# Shaping an antibody against a Providencia helix-turn-helix protein

The starting design is an antibody Fv of 239 residues, modelled against an HTH domain-containing protein from Providencia. The target sequence may be just one domain of that protein.

Target: MLPTNRKYDRMAMRLSALITRLMAGESLVLSCLAQEFNVSERTLQRDLRERLAYLGVEGRQGCYRLPINTLKAYRDKKMFLPL

Starting design: VH: QVQLPESGPRLVKPSETLSLTCSVSGESISPGNPLWTWIRQHPGKGLEWIGNIFFIGAAYYSPSLKTRLTISIDTSKNQFYLRLNSATAADTAVYYCARLGYTEIGGITFDAGIDVWGQGTTVTVSS VL: DIVMTQSPLSLPVTPGEPASISCRSSQSLLDSDGYSYLDWYLQKPGQSPQLLIYLASFRFSGVPDRFSGSGSGTYFTLKISRVEAEDVGVYYCMQSSHLPETFGQGTKVEIK

This is the structural model for those sequences.
Amino acid sequence: MLPTNRKYDRMAMRLSALITRLMAGESLVLSCLAQEFNVSERTLQRDLRERLAYLGVEGRQGCYRLPINTLKAYRDKKMFLPL
Amino acid sequence: QVQLPESGPRLVKPSETLSLTCSVSGESISPGNPLWTWIRQHPGKGLEWIGNIFFIGAAYYSPSLKTRLTISIDTSKNQFYLRLNSATAADTAVYYCARLGYTEIGGITFDAGIDVWGQGTTVTVSS
Amino acid sequence: DIVMTQSPLSLPVTPGEPASISCRSSQSLLDSDGYSYLDWYLQKPGQSPQLLIYLASFRFSGVPDRFSGSGSGTYFTLKISRVEAEDVGVYYCMQSSHLPETFGQGTKVEIK
């Protein structure tokens, strides 16, 4: 019988995927990601605005991205990810 | 059983910093927990949400308090904290720490209600 | 900020009879996922609040089935089918569809 930590594993994988796509310069469409991750759009909004608030993601109406100056700062190693 | 005792000074002088600790017992602060929360209740008034924090230290604050507010977390001590600068009499309240829970409906995970509350600690801001 | 308005603010009840509390929001709480992020909490005398209902209509674990929630969008109702003495206290609605989260002003339920 497997451990009951499946919510932890799914959350960690989801957050990692969001970070990876944002750092690649992707604009995140929450309705599509909600279907991909089997979470509500509200959960994804909390991911981006609260759980990953340090990233500085901007967006409205279900579409979110890193601002170009923020992305450049990460790519130039002038900012570091806490994860 | 998860418990969330609050602690800190019960009397704070005006202009000083209100500081509280929530000690989490019965579970570890970990990636599996959605968010940890501070809420307060003013005398003769209702409940007010203060802010949320995630285990990595990412916090989101009530806009009305944001300029004076810091919420922080220490996973090695299994605690999270409230610091409210420049206290005034309007900050007199019962302060609760709490947990925002999960639910699943039809295989979909939702952030759901505040499912665990501390017992509350009264803080009075007075000369 | 979303204003949550409860009615009535005071509700004297007789044990065994039904009770109803309403909660209105200044903006729709309906999300694109089809749910309204509206919770109901009970704060019994001298206690911390406890969750009763989440997502407008789902009973939290251990909450008696005499409690039911309904509504969507801007108007929500908590019903107690048969009030018991242990149901006294202050009932709060809370929305989390929009940041910042906001509570209603509370409804005090007491035995008359």

Every structure and outcome here is computed, and no binding has been measured. H: marks heavy-chain residues, L: marks light-chain residues, and residues without a prefix belong to the target. Numbering is sequential along each chain, not by an antibody scheme.

The Fv sits across two helical stretches of the target, K7 to L15 and E41 to Y54, and the N38 to S40 loop. CDR-H3 runs along that loop and forms salt bridges from H:E104 to R10 and from H:D111 to R46 and R51. CDR-H1 and CDR-H2 cover Y8, M11, L15, E50, R51 and Y54, while the light chain meets S40, E41, R42, R46 and E50.

Each new design is made from, and compared with, the working design, meaning the best so far.

## Design 1

What does H:F110L + L:D33H do to the starting design?

Result: The pair is predicted to be damaging. H:F110 in CDR-H3 normally rests against S40, and L:D33 in CDR-L1 grazes the same residue. The mutant cannot be placed on the target with confidence. Losing the aromatic ring could matter, as could removing an acid near an arginine-rich surface, but the two effects cannot be separated.

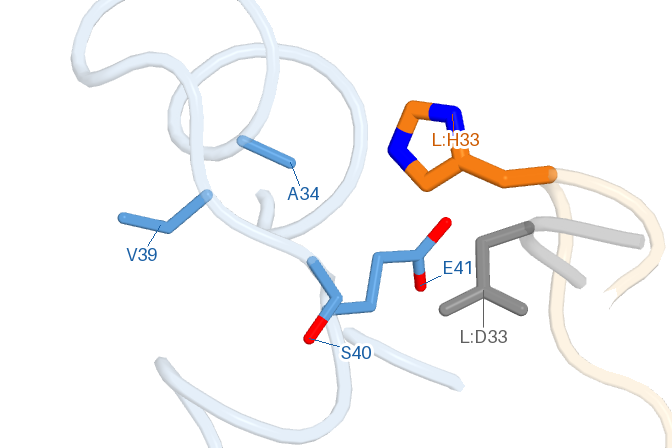
L:D33H near target A34, V39, S40 and E41, with the old side chain gray, the new one orange and target residues blue. Dashes in these pictures mark polar contacts in a single prediction; only those that persist from model to model count as bonds in the text.

## Design 2

How does H:Y60R + H:Y102H fare?

Result: This combination is predicted to be damaging. H:Y60 in CDR-H2 lies against E50, and H:Y102 in CDR-H3 against K7. Arginine might seem a natural partner for E50, but R46 and R49 are nearby and could repel it. Histidine, meanwhile, offers K7 a smaller ring. No reliable complex emerges to check either idea.

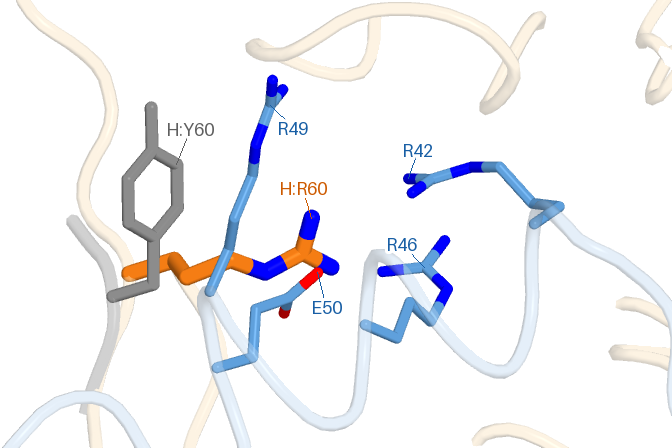
H:Y60R, overlaid on the earlier pose, with target R42, R46, R49 and E50.

## Design 3

What follows from H:T109L + L:E101I?

Result: These hydrophobic mutations are predicted to be damaging. Beforehand, H:T109 in CDR-H3 makes backbone-to-backbone hydrogen bonds with N38 and S40. L:E101 in CDR-L3 forms a salt bridge with R46, although it lies close to the like-charged E50. Isoleucine would remove that repulsion along with the bridge, and leucine brings a greasy group into polar surroundings. The mutant's placement is uncertain.

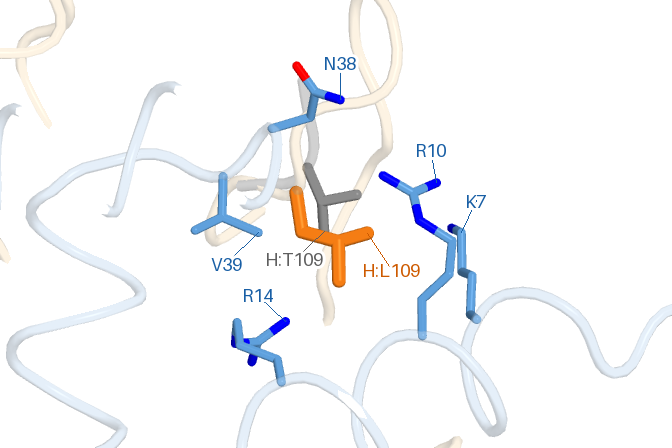
H:T109L, overlaid on the earlier pose, with target K7, R10, R14, N38 and V39.

## Design 4

Does H:L100S + L:Y37I help or hurt?

Result: It is predicted to be damaging. H:L100 in CDR-H3 leans on R46, while L:Y37 in CDR-L1 lies against R42 and hydrogen-bonds to S40. Arginine's long stem and flat tip pack well against nonpolar groups, and both mutations reduce the surface on offer. That may be why no dependable pose is found.

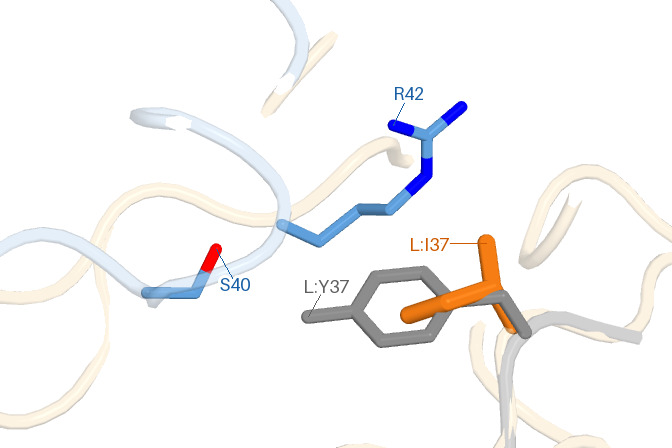
L:Y37I, overlaid on the earlier pose, with target S40 and R42.

## Design 5

What happens with H:G32D + H:N33S in CDR-H1?

Result: The change is predicted to be advantageous, and this becomes the working design. Where glycine only brushes Y8, H:D32 has a side chain that settles against it. H:S33, like the asparagine before it, hardly reaches M11. Elsewhere, the H:P34 backbone hydrogen bond to R51 and the H:D111 salt bridge to R46 disappear. Better packing or a less flexible loop may outweigh those losses.

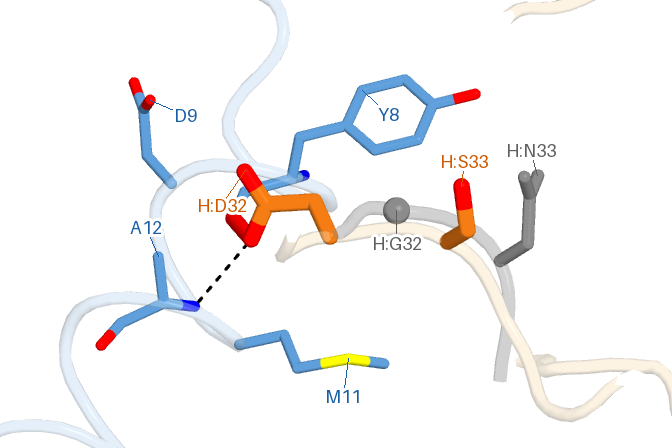
H:G32D + H:N33S with target Y8, D9, M11 and A12.

## Design 6

How does the working design respond to H:D32N + H:Y102R?

Result: The prediction is strongly damaging. In the working design, H:Y102 lies against K7 and M11, hydrogen-bonds to R14, and reaches K7 through a backbone hydrogen bond. Arginine would put a positive charge among these basic residues. H:N32 keeps roughly the shape that meets Y8 but drops the negative charge. The complex is too uncertain to show new contacts.

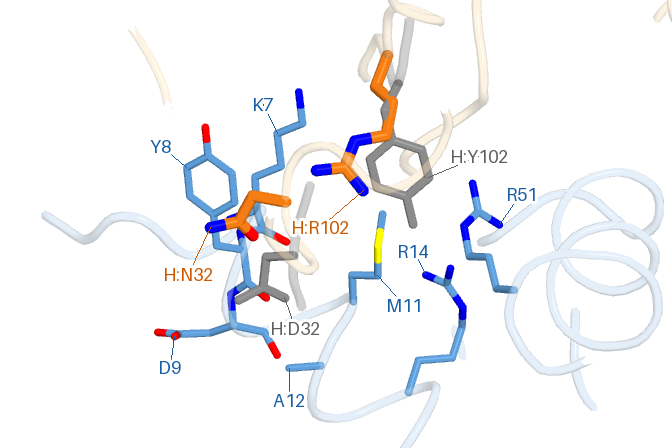
H:Y102R + H:D32N, overlaid on the earlier pose, with target K7, Y8, D9, M11, A12, R14 and R51.

## Design 7

What is the effect of H:L35N + L:D33N?

Result: Together they are predicted to be severely damaging. H:L35 in CDR-H1 nestles against E50 and R51, whose side chains have nonpolar stems despite their charged ends. Asparagine probably covers these less well. L:D33 only skims S40 and E41, though its charge could act at longer range. The mutant finds no convincing position on the target.

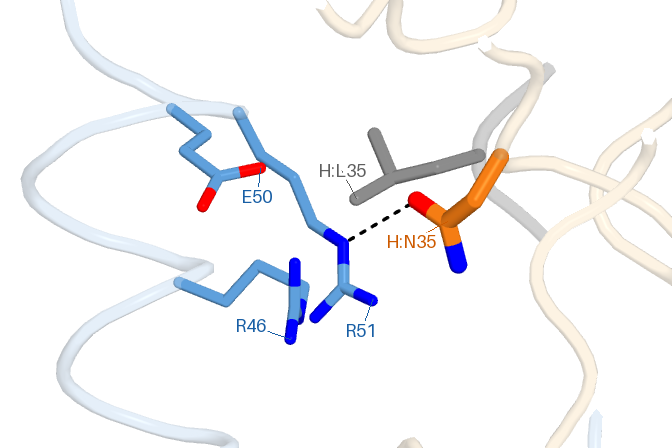
H:L35N with target R46, E50 and R51.

## Design 8

Where does H:T109S + L:E101D lead?

Result: This pair is predicted to be strongly advantageous and is carried forward. H:S109 keeps the backbone bonds to N38 and S40 and now sits against V39. L:D101 retains the salt bridge to R46 with a shorter side chain.

The backbone of L:S97 gains a hydrogen bond to R42, and H:D32 gains one to the backbone of M11. In exchange, H:D32 stops packing against Y8, H:Y102 stops packing against K7, and H:E104 loses its bridge to R10. Trimming both side chains may let the loops seat better, but neither mutation can take the credit alone.

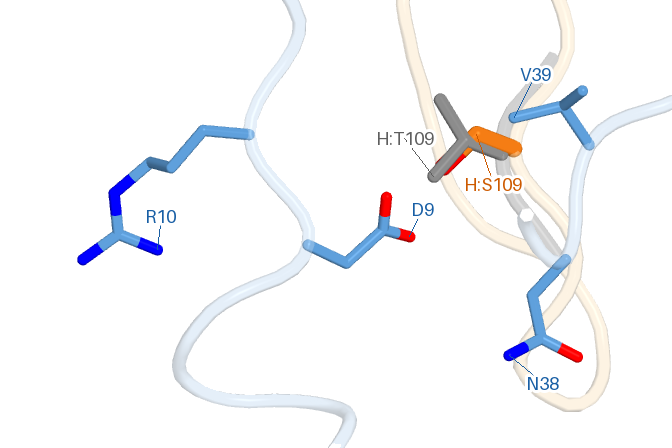
H:T109S with target D9, R10, N38 and V39.

## Design 9

What should we expect from H:Y102R + L:S97G?

Result: A strongly damaging effect is predicted, with no trustworthy pose. Arginine replaces the ring that covers M11 and the hydroxyl that can bond to R14. L:S97 in CDR-L3 holds R42 through its backbone, which glycine could also do, but glycine may loosen the loop. H:Y102R has now fared poorly with different partners, suggesting that positive charge is unwelcome there.

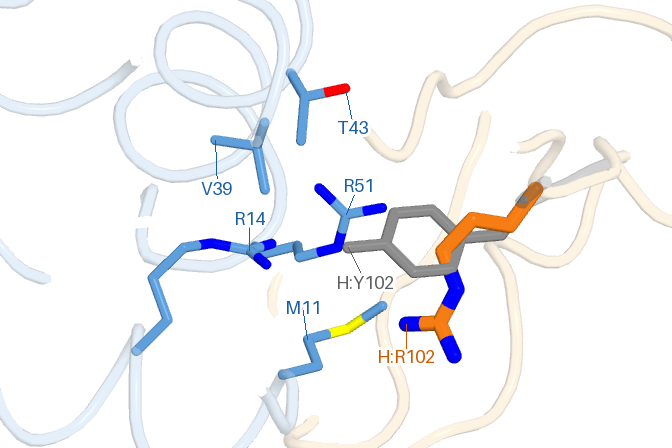
H:Y102R, overlaid on the earlier pose, with target M11, R14, V39, T43 and R51.

## Design 10

How does H:N52D + L:Y37R compare with the working design?

Result: It is predicted to be severely damaging. H:N52 in CDR-H2 hydrogen-bonds to E50, whereas aspartate would lose the donor group and face another acid. L:R37 would replace the tyrosine that meets S40 and R42 with a positive charge beside R42. Either repulsion could explain why the complex cannot be modelled reliably.

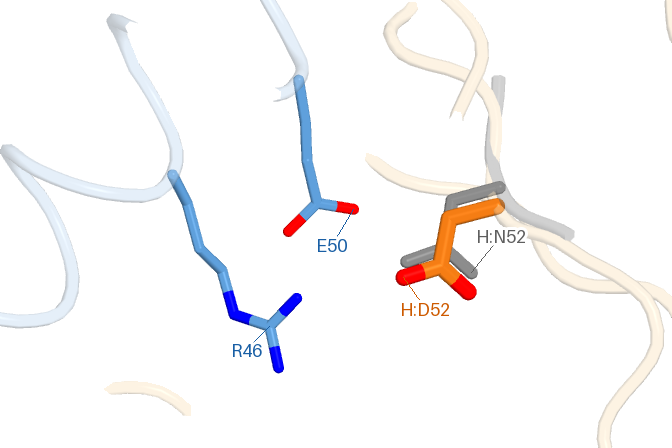
H:N52D, overlaid on the earlier pose, with target R46 and E50.

## Design 11

What comes of H:S109D + L:Y37F?

Result: The pair is predicted to be advantageous, giving a new working design. H:D109 forms a salt bridge with R10. Its backbone keeps the bond to N38 and bonds to T43, while the contacts with V39 and S40 go. L:F37 gives up the hydrogen bond to S40 but still lies against R42.

In CDR-H1, H:D32 and H:P34 now rest on Y8. H:D32 also loses its bonds to the M11 and A12 backbone and approaches the like-charged D9. The new salt bridge is a plausible source of the gain, though it is not isolated.

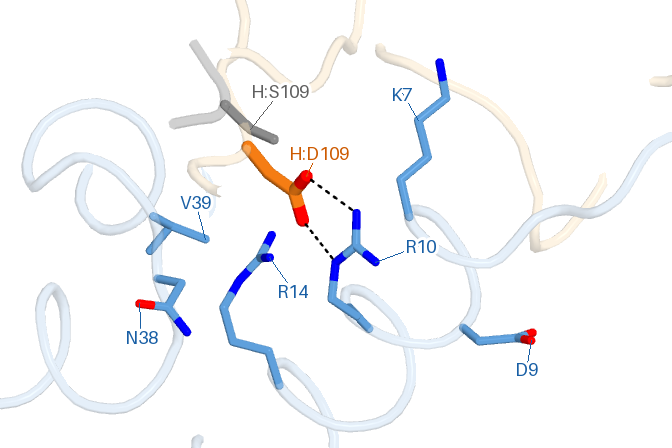
H:S109D with target K7, D9, R10, R14, N38 and V39.

## Design 12

What if H:S33N + H:D109T restores these starting residues?

Result: The reversion is predicted to be strongly damaging. H:T109 regains the S40 backbone bond and meets V39, but cannot form a salt bridge with R10. H:S33 had lightly touched Y8 and M11, while H:N33 makes no lasting contact. H:P31 takes over from H:P34 against Y8, and H:F55 leaves L83. Even with H:D32 clear of D9, the lost bridge and altered CDR-H1 fit seem to cost more than is gained.

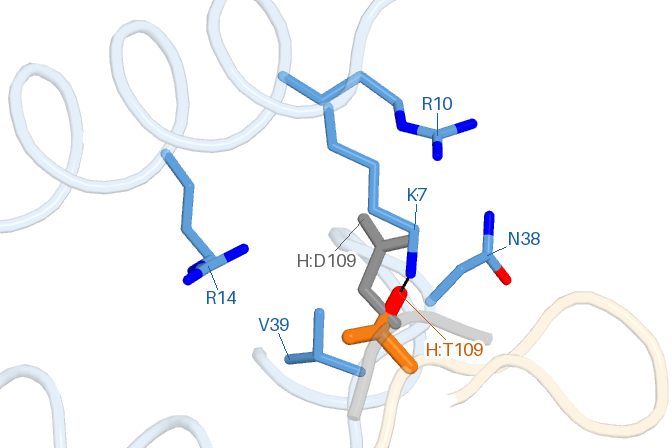
H:D109T with target K7, R10, R14, N38 and V39.

## Design 13

How does H:D111I + L:S97G turn out?

Result: The prediction is severely damaging, and the pose is unresolved. H:D111 in CDR-H3 hydrogen-bonds to T43 through both backbone and side chain, lies against R46 and forms a salt bridge with R51. Isoleucine can supply neither the charge nor the side-chain hydrogen bond. That is a likely cause, although L:S97G may also unsettle the backbone bond to R42.

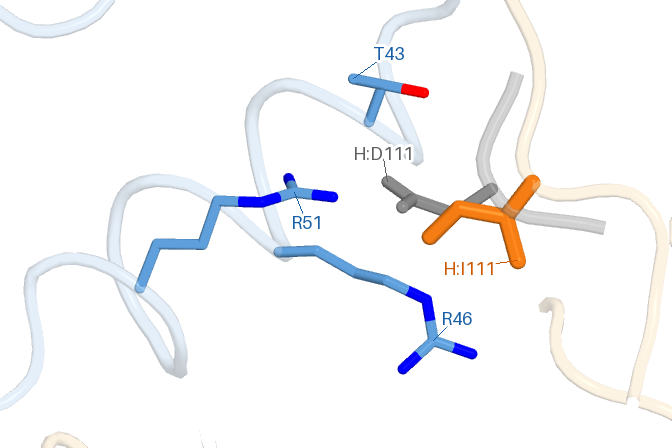
H:D111I, overlaid on the earlier pose, with target T43, R46 and R51.

## Design 14

What does H:F55S + L:D31F change?

Result: It is predicted to be strongly damaging. In CDR-L1, L:D31 scarcely reaches S40, whereas L:F31 presses against E41, R42 and Q45. In CDR-H2, serine loses the hydrophobic contact that H:F55 makes with L83. The Fv shifts, H:L35 comes away from E50, and H:D109 loses its backbone bond to T43. The added contact at one edge apparently does not repay the disruption elsewhere.

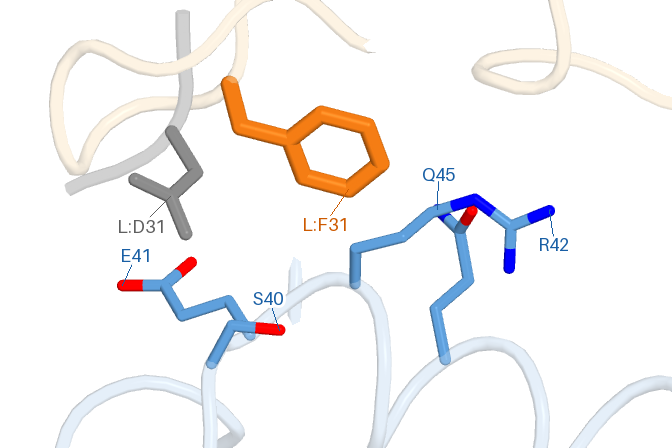
L:D31F with target S40, E41, R42 and Q45.

## Design 15

How does H:Y102F + H:T103W in CDR-H3 perform?

Result: These mutations are predicted to be damaging. H:F102 preserves the packing against K7, Y8 and M11 and the backbone bond to K7, but without a hydroxyl it loses the hydrogen bond to R14. H:W103, for all its bulk, only grazes K7, as threonine does. H:F55 also parts from L83. The hydroxyl probably contributes, though the tryptophan may share the blame.

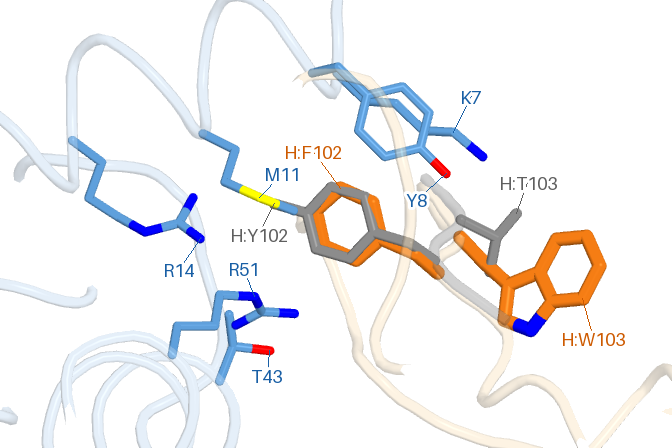
H:Y102F + H:T103W with target K7, Y8, M11, R14, T43 and R51.

## Design 16

What is the outcome of H:L100F + L:S96K?

Result: A severely damaging effect is predicted. H:L100 fits against R46, where phenylalanine may be too large. L:S96 in CDR-L3 bonds to R42 through its backbone, and lysine would add a long, positive side chain near R42 and R46. With no credible complex to inspect, crowding and repulsion both remain possible.

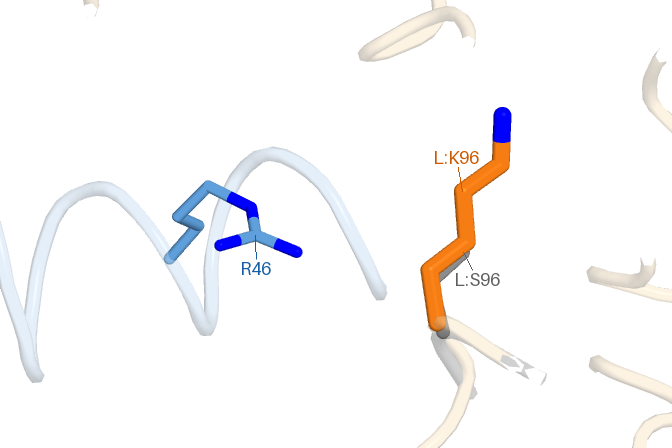
L:S96K with target R46.

## Design 17

Does H:Y60W + L:F37Y make a difference?

Result: The pair is predicted to be strongly damaging. H:W60 lies against E50 as tyrosine does. L:Y37 stays against R42 and recovers its hydrogen bond to S40, and H:D109 picks up contact with V39. These contacts do not explain the decline, and a restored hydrogen bond evidently does not guarantee a better design.

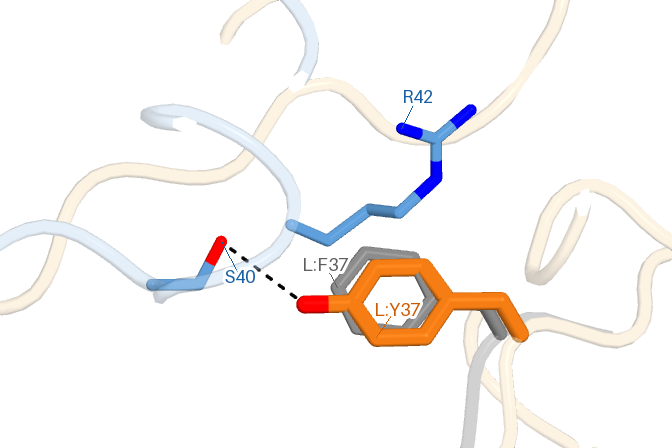
L:F37Y with target S40 and R42.

## Design 18

What does H:L35N + H:D109T bring?

Result: It is predicted to be severely damaging. H:N35 hydrogen-bonds to R51 but gives up leucine's packing against E50 and R51. H:T109 recovers the S40 backbone bond and loses the R10 salt bridge. H:D111 regains a bridge to R46, yet H:Y60 leaves E50, and H:Y102 loses its M11 packing and K7 backbone bond. The new polar contacts appear to be poor compensation.

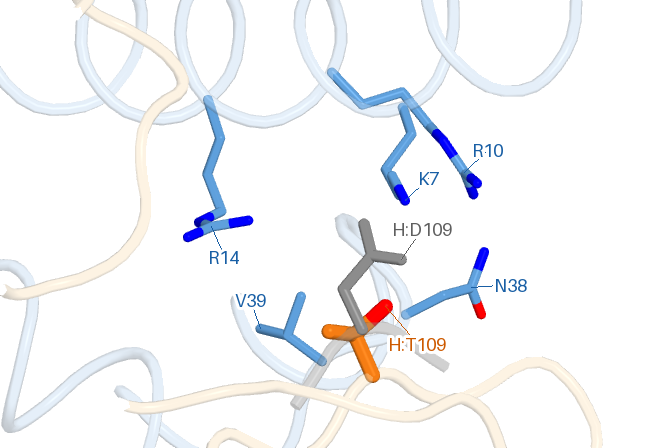
H:D109T with target K7, R10, R14, N38 and V39.

## The best design

Design 11 is the best overall. Relative to the start it carries H:G32D + H:N33S + H:T109D + L:Y37F + L:E101D. Together these are predicted to be strongly advantageous, and the interface is modelled with confidence.

Final design: VH: QVQLPESGPRLVKPSETLSLTCSVSGESISPDSPLWTWIRQHPGKGLEWIGNIFFIGAAYYSPSLKTRLTISIDTSKNQFYLRLNSATAADTAVYYCARLGYTEIGGIDFDAGIDVWGQGTTVTVSS VL: DIVMTQSPLSLPVTPGEPASISCRSSQSLLDSDGYSFLDWYLQKPGQSPQLLIYLASFRFSGVPDRFSGSGSGTYFTLKISRVEAEDVGVYYCMQSSHLPDTFGQGTKVEIK

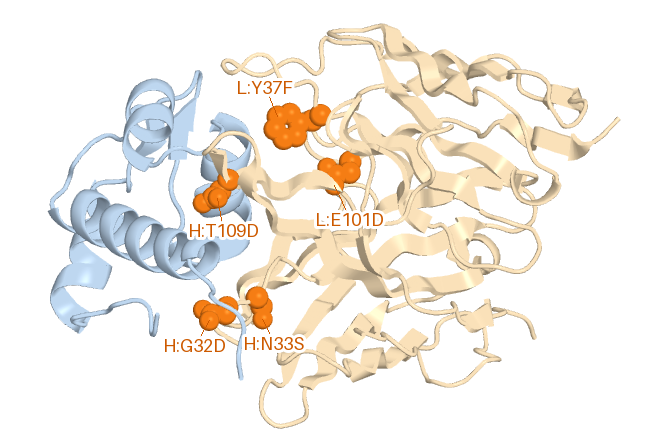
The whole final complex, with the target pale blue, the binder pale orange and side chains that differ from the start as orange spheres.

## What this target wants

Because the mutations come in pairs, preferences at single positions are inferences. The predictions favor acids aimed at the target's arginines: H:D109 and H:E104 at R10, H:D111 at R51, and the short L:D101 at R46. They also favor keeping the backbone hydrogen bonds from H:D109 to N38 and from L:S96 and L:S97 to R42.

Around these, the favored design supplies nonpolar surface. H:L35 and H:Y60 meet E50, H:L100 meets R46, L:F37 meets R42, and H:F110 meets S40, while H:F54, H:F55 and H:I56 cover M11, L15, L83 and Y54. Tyrosine suits H:102, with its ring against M11 and its hydroxyl available to R14. H:N52 gives E50 a neutral hydrogen-bond donor, and H:D32 with H:S33 accompanies a better predicted fit beside Y8.

The predictions argue against positive charges near R14, R42 or R46, an acid at H:52 facing E50, and hydrophobic replacements for the salt-bridging acids. They also discourage swapping the packing leucines for polar residues, or adding bulky aromatics simply to make more contact.